Side-chain substitutions in a nanobody against a HicB antitoxin

The target is a type II toxin-antitoxin system HicB family antitoxin from Vagococcus.

Target sequence: MKKIYPAVFSEEEAGGYYIQFPDLEGNGTQGDTLEEGLDFASDYLGIVLSDLVEHNESLPKPSNIKDISVKDDEFVTLIEVDLSEYIQDNRLSRTNTNIPVWLKTRAEKQGINFSKLLTEALMNKLEV

Starting nanobody, numbered sequentially along the chain: QVQLQESGGGLVQAGGSLRLSCKASGIVEGIHIMTWYRQAPGKERELVALISRSQKSRTVDSVKGRFTISRDNVQNTVYLEMNNLKPEDTAVYYCNAFDRWEDEEYWGQGTQVTVSS

All structures and effects on binding described here come from computer prediction, not from laboratory measurement.

1. The first mutant carries E105->N in the binder's CDR3, where the glutamate hydrogen-bonds to target N27. Once this substitution is in the sequence, predicted affinity is higher, and the mutant becomes the incumbent, the design on which the next mutant is built. The asparagine keeps the bond to N27. A neutral amide probably serves here without bringing extra negative charge to an acidic target.

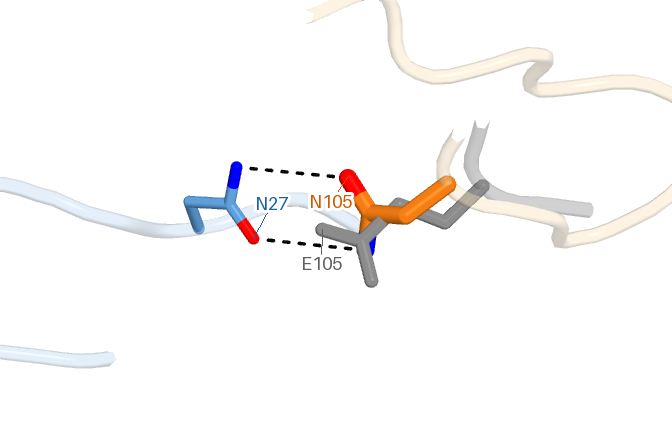
E105->N beside target N27, with the old side chain in gray, the new one in orange and the target in blue. Only one of the repeated predictions is pictured each time, with dashes for its possible hydrogen bonds; only those that persist from model to model count as bonds in the text.

2. R53->F, S54->I and S57->A change CDR2 together. Binder R53 forms salt bridges with target D51 and E57, S54 hydrogen-bonds to target D51 and E54, and S57 only grazes target I47. It would seem from the prediction that the trio leaves affinity far lower, and the incumbent stays. No reliable complex emerges. Replacing polar groups with hydrocarbon may leave the target's carboxylates without partners, but no single substitution can be blamed.

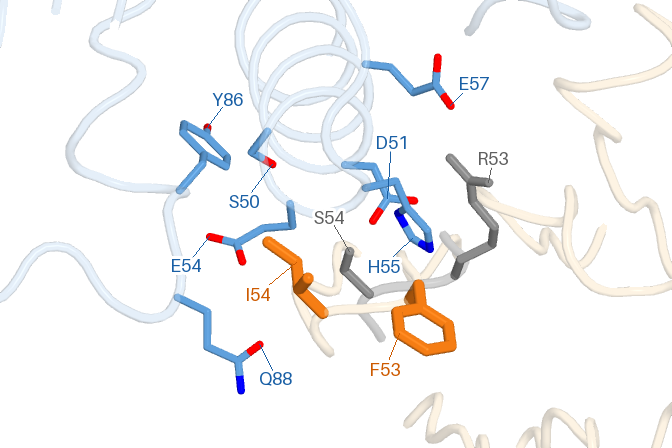
S54->I and R53->F near target D51, E54, H55 and E57.

3. D103->K reverses a charge in CDR3, where the aspartate lies close to the similarly charged target E25. With the lysine installed, the nanobody is expected to prove an inferior binder, and the substitution is dropped. K103 scarcely reaches E25 and forms no salt bridge. The contacts do not explain why relieving an apparent repulsion should hurt.

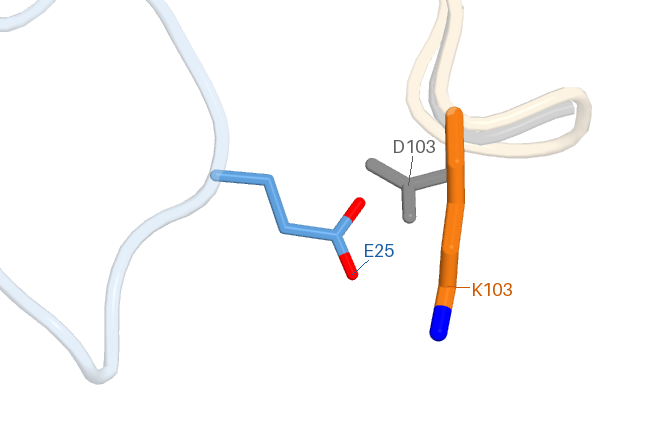
D103->K beside target E25.

4. K56->N alters a CDR2 lysine that rests against target I47, S50 and Y86, pairs with target E54 and hydrogen-bonds to the Y86 backbone. In the modelled complex this is an affinity-enhancing change, and it is carried forward. The asparagine gives up the salt bridge but keeps the contacts with I47 and Y86, adding hydrogen bonds to target S50 and Q88. A short amide, able both to donate and to accept, seems to fit this site better than a long, flexible cation.

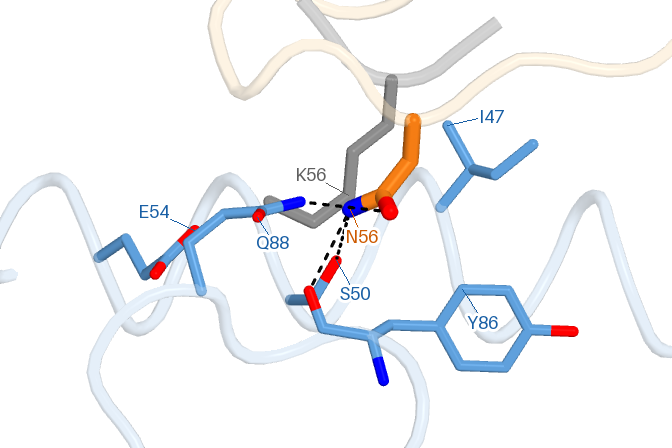
K56->N among target I47, S50, E54, Y86 and Q88.

5. H32->K replaces a CDR1 histidine that touches and hydrogen-bonds to target D51. Versus the incumbent, this mutant is predicted to bind worse, and it is set aside. The lysine meets target L52 and forms salt bridges with target E25 and E57, while binder L47 and L50 lose contact with target F40. Exposed ion pairs may be poor compensation for that nonpolar packing.

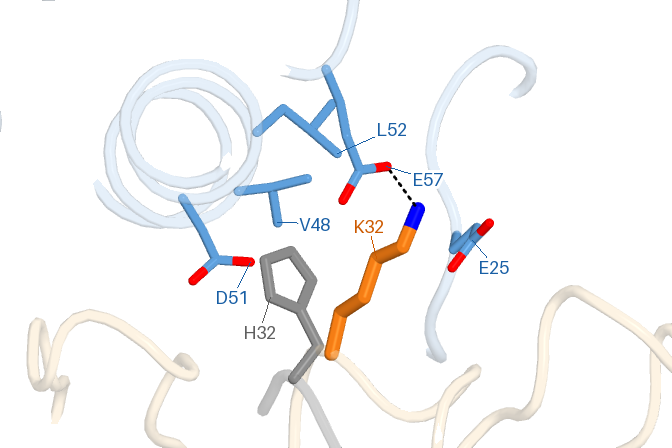
H32->K near target E25, D51, L52 and E57.

6. This mutant combines N56->K, R100->Y and D103->K. Binder N56 bonds to target S50, Y86 and Q88; R100, in CDR3, touches target L52 and pairs with target E57; D103 lies near target E25. Once all three are in the sequence, computed affinity is lower, so none is retained. K56 regains target E54 but lacks the bonds to S50 and Q88, Y100 keeps only L52, and K103 leans on E25. Binder L47, L50 and V60 all leave target F40. The result agrees with the earlier comparisons at positions 56 and 103, without apportioning the loss.

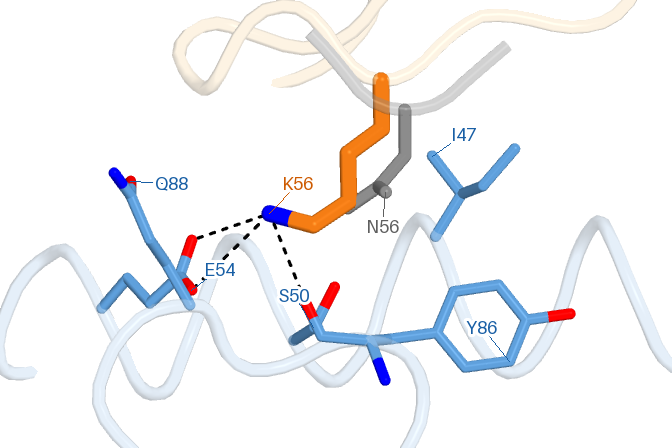
N56->K among target I47, S50, E54, Y86 and Q88.

7. S54->L accompanies D103->S. The binder's serine hydrogen-bonds to target D51 and E54, and its aspartate neighbours target E25. The prediction suggests that the pair leaves affinity far lower, and the incumbent stands. The mutant cannot be placed on the target with confidence. Leucine, like isoleucine before it, has no side-chain hydrogen bond to offer at position 54, though the change at 103 may also contribute.

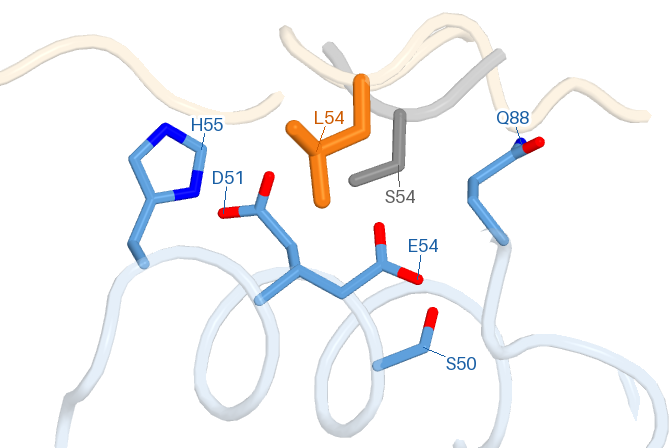
S54->L near target D51, E54 and H55.

8. R100->Y now appears alone, replacing the arginine that touches target L52 and pairs with target E57. With the tyrosine installed, the nanobody is expected to prove a roughly equivalent binder, and the incumbent is kept. The ring lies against target E25 and L52. Either the salt bridge is worth little or the ring's packing makes up for it.

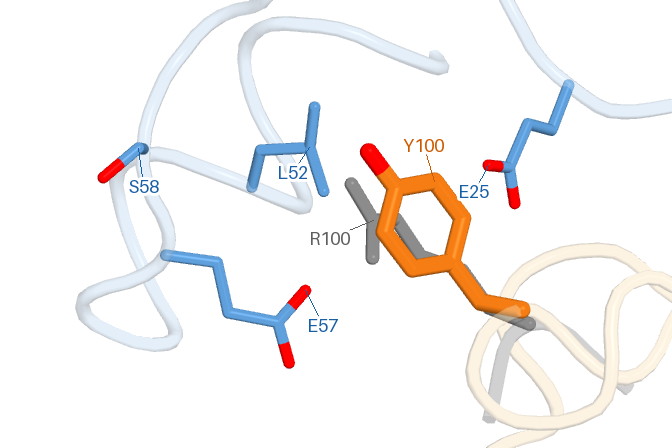
R100->Y near target E25, L52 and E57.

9. S54->G removes the binder side chain that hydrogen-bonds to target D51 and E54. For the computed complex this is a strongly affinity-reducing change, and it is discarded. No dependable binding geometry is found. Since glycine adds no bulk, crowding cannot account for every loss at this position. The missing hydroxyl is the likelier common cause, although glycine may also loosen the loop.

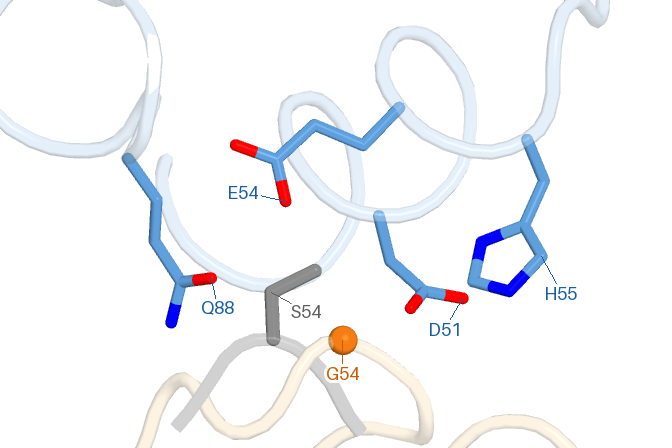
S54->G near target D51, E54, H55 and Q88.

10. I33->L in CDR1 is paired with F98->W in CDR3. The isoleucine only brushes target I47, and the phenylalanine lies against target E25 and G26. Versus the incumbent, the mutant is predicted to bind better, and both substitutions are adopted. L33 reaches target Y44, W98 keeps the contacts of the smaller ring, and binder R53 recovers a salt bridge with target E57. Better-fitting nonpolar surface is a plausible cause, but the two contributions cannot be separated.

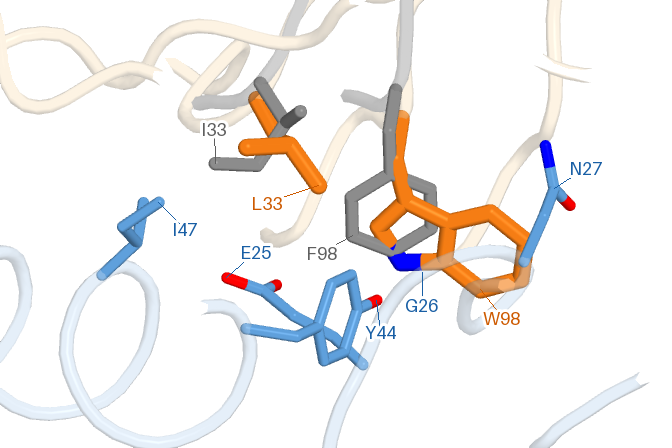
F98->W and I33->L near target E25, G26, Y44 and I47.

11. L50->K changes a CDR2 leucine that nestles among target F40, Y44 and I47. Once the lysine is in the sequence, predicted affinity is far lower, and the leucine stays. The model settles on no credible complex. Burying a charge against these aromatic and aliphatic side chains would strip it of water without supplying a partner, which probably explains the loss.

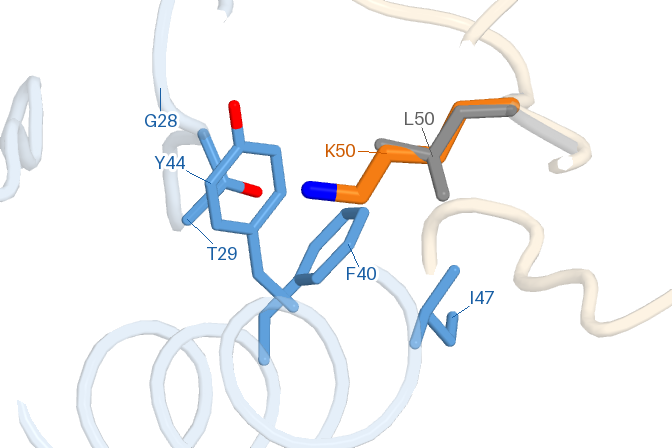
L50->K laid onto the incumbent's pose, near target F40, Y44 and I47.

12. H32->L, S54->Y and R100->Y come together. In the incumbent, H32 hydrogen-bonds to target E25 and E57, S54 bonds to target D51 and E54, and R100 pairs with E25 and E57 while touching target L52. It would seem that the three leave modelled affinity higher, and this mutant becomes the incumbent. L32 sits against target V48, D51 and L52, Y100 keeps L52, and binder W98 now reaches V48. Y54 lies along target D51, E54 and H55, hydrogen-bonding to H55 and the E54 backbone.

Unlike isoleucine, leucine or glycine, tyrosine retains a hydroxyl, which may be why position 54 accepts it. R100->Y made little difference alone, so the gain plausibly comes from position 32 or 54, but neither is isolated.

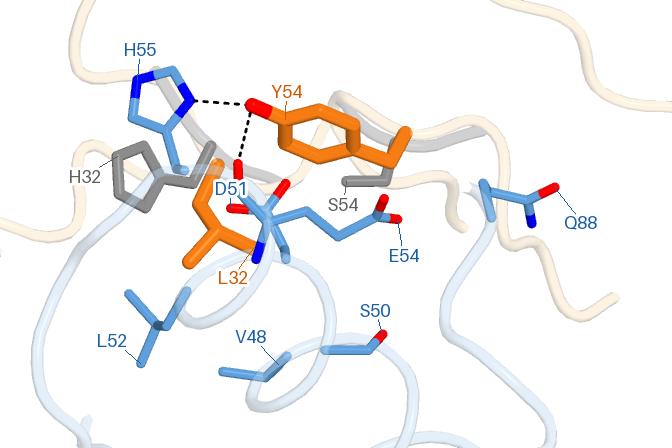
S54->Y and H32->L among target V48, D51, L52, E54 and H55.

13. N56->V and N105->Y replace two binder amides, the first bonded to target Q88 and the Y86 backbone, the second to target N27. With both installed, the nanobody is expected to prove a much inferior binder, and neither is kept. V56 still touches target I47 and Y86 but makes no hydrogen bonds, while Y105 covers target G26 and N27 and bonds to the N27 backbone. Binder L32 loses target L52, and L33 loses target Y44 and V48. Both the missing polar anchor and the disturbed CDR1 packing could matter.

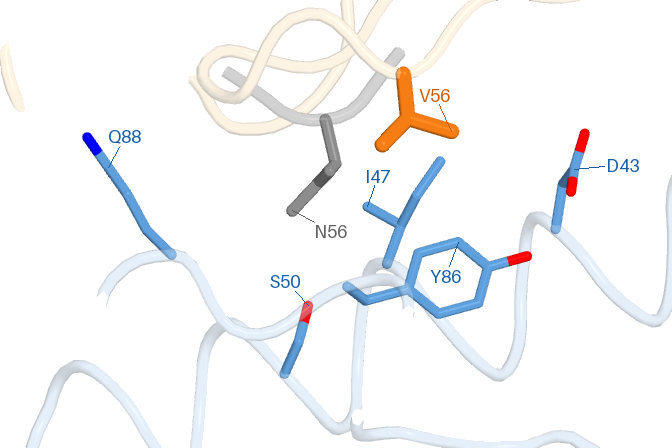
N56->V near target I47, S50, Y86 and Q88.

14. N96->R alters a CDR3 asparagine that hydrogen-bonds to target N27. For the binder in complex with the target, this is predicted to be a strongly affinity-reducing change, so N96 remains. No trustworthy arrangement of the two proteins results. Arginine is probably too long for a space that suits a short amide, whatever the appeal of its charge on an acidic target.

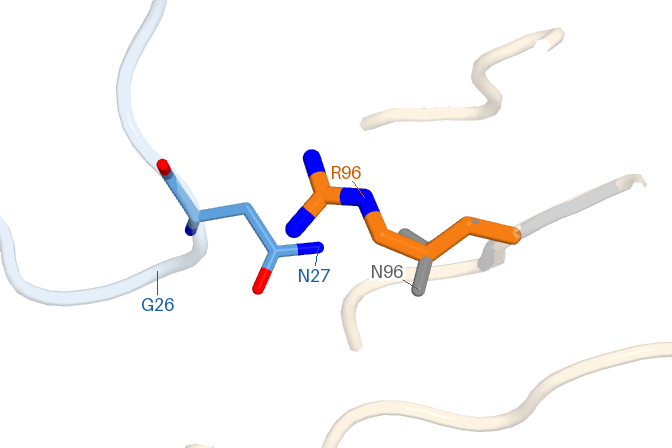
N96->R laid onto the incumbent's pose, beside target G26 and N27.

15. L32->F, R53->K and N105->T are made together. Binder L32 contacts target V48, D51 and L52, R53 pairs with D51 and hydrogen-bonds to target H55, and N105 bonds to target N27. Versus the incumbent, the mutant is predicted to bind far worse, and it is rejected. Its placement is too uncertain to reveal contacts. Each substitution preserves general character while altering size or reach, so shape may matter at one or more of these sites.

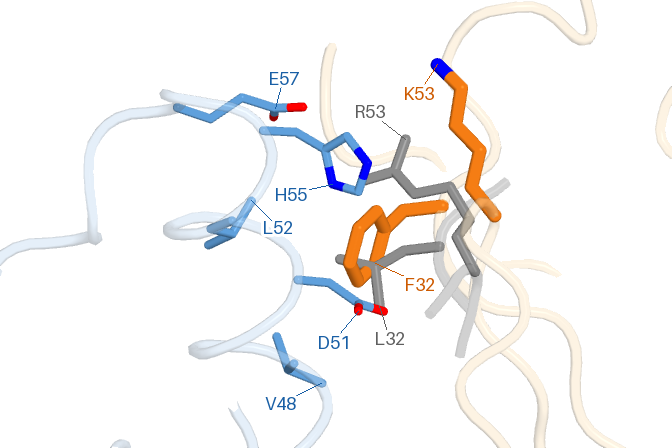
L32->F and R53->K near target V48, D51, L52 and H55.

The best design is mutant 12, which has a confidently modelled interface and is predicted to bind far better than the starting nanobody. It carries H32->L, I33->L, S54->Y, K56->N, F98->W, R100->Y and E105->N.

Final sequence: QVQLQESGGGLVQAGGSLRLSCKASGIVEGILLMTWYRQAPGKERELVALISRYQNSRTVDSVKGRFTISRDNVQNTVYLEMNNLKPEDTAVYYCNAWDYWEDENYWGQGTQVTVSS

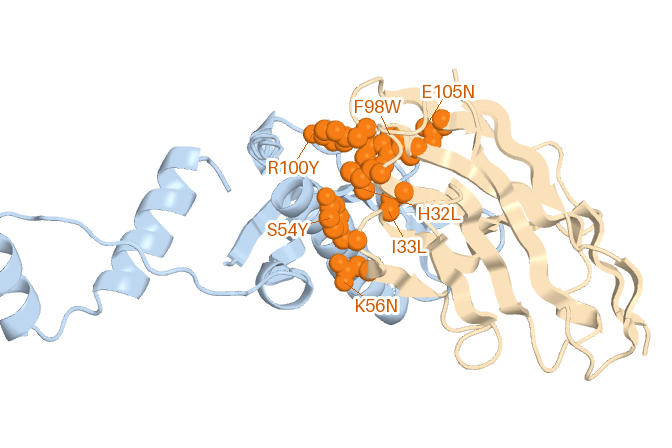
The final complex, with the target in pale blue, the binder in pale orange and side chains that differ from the start as orange spheres.

The predictions favor a binder that covers the target's nonpolar helical surface, formed by F40, Y44, I47, V48 and L52, with nonpolar side chains. Binder L50 has the most direct support, and L47 and V60 join it on F40. L32, L33 and W98 extend the coverage, though each arrived in combination. Position 100 accepts either arginine or tyrosine.

Around that surface, the predictions favor well-placed hydrogen bonds: a hydroxyl-bearing residue at binder position 54 for the target's D51 to H55 stretch, asparagine at 56 for target Y86 and Q88, and asparagines at 96 and 105 for target N27. Binder R53 and R58 keep salt bridges to target D51 and to D39 and D43 respectively, although neither was varied alone.

The predictions disfavor glycine at position 54, and probably purely aliphatic side chains there too. They also disfavor adding positive charge simply because the target is acidic: lysine at binder position 32, 50, 56 or 103 and arginine at 96 each fare worse than an uncharged or acidic alternative.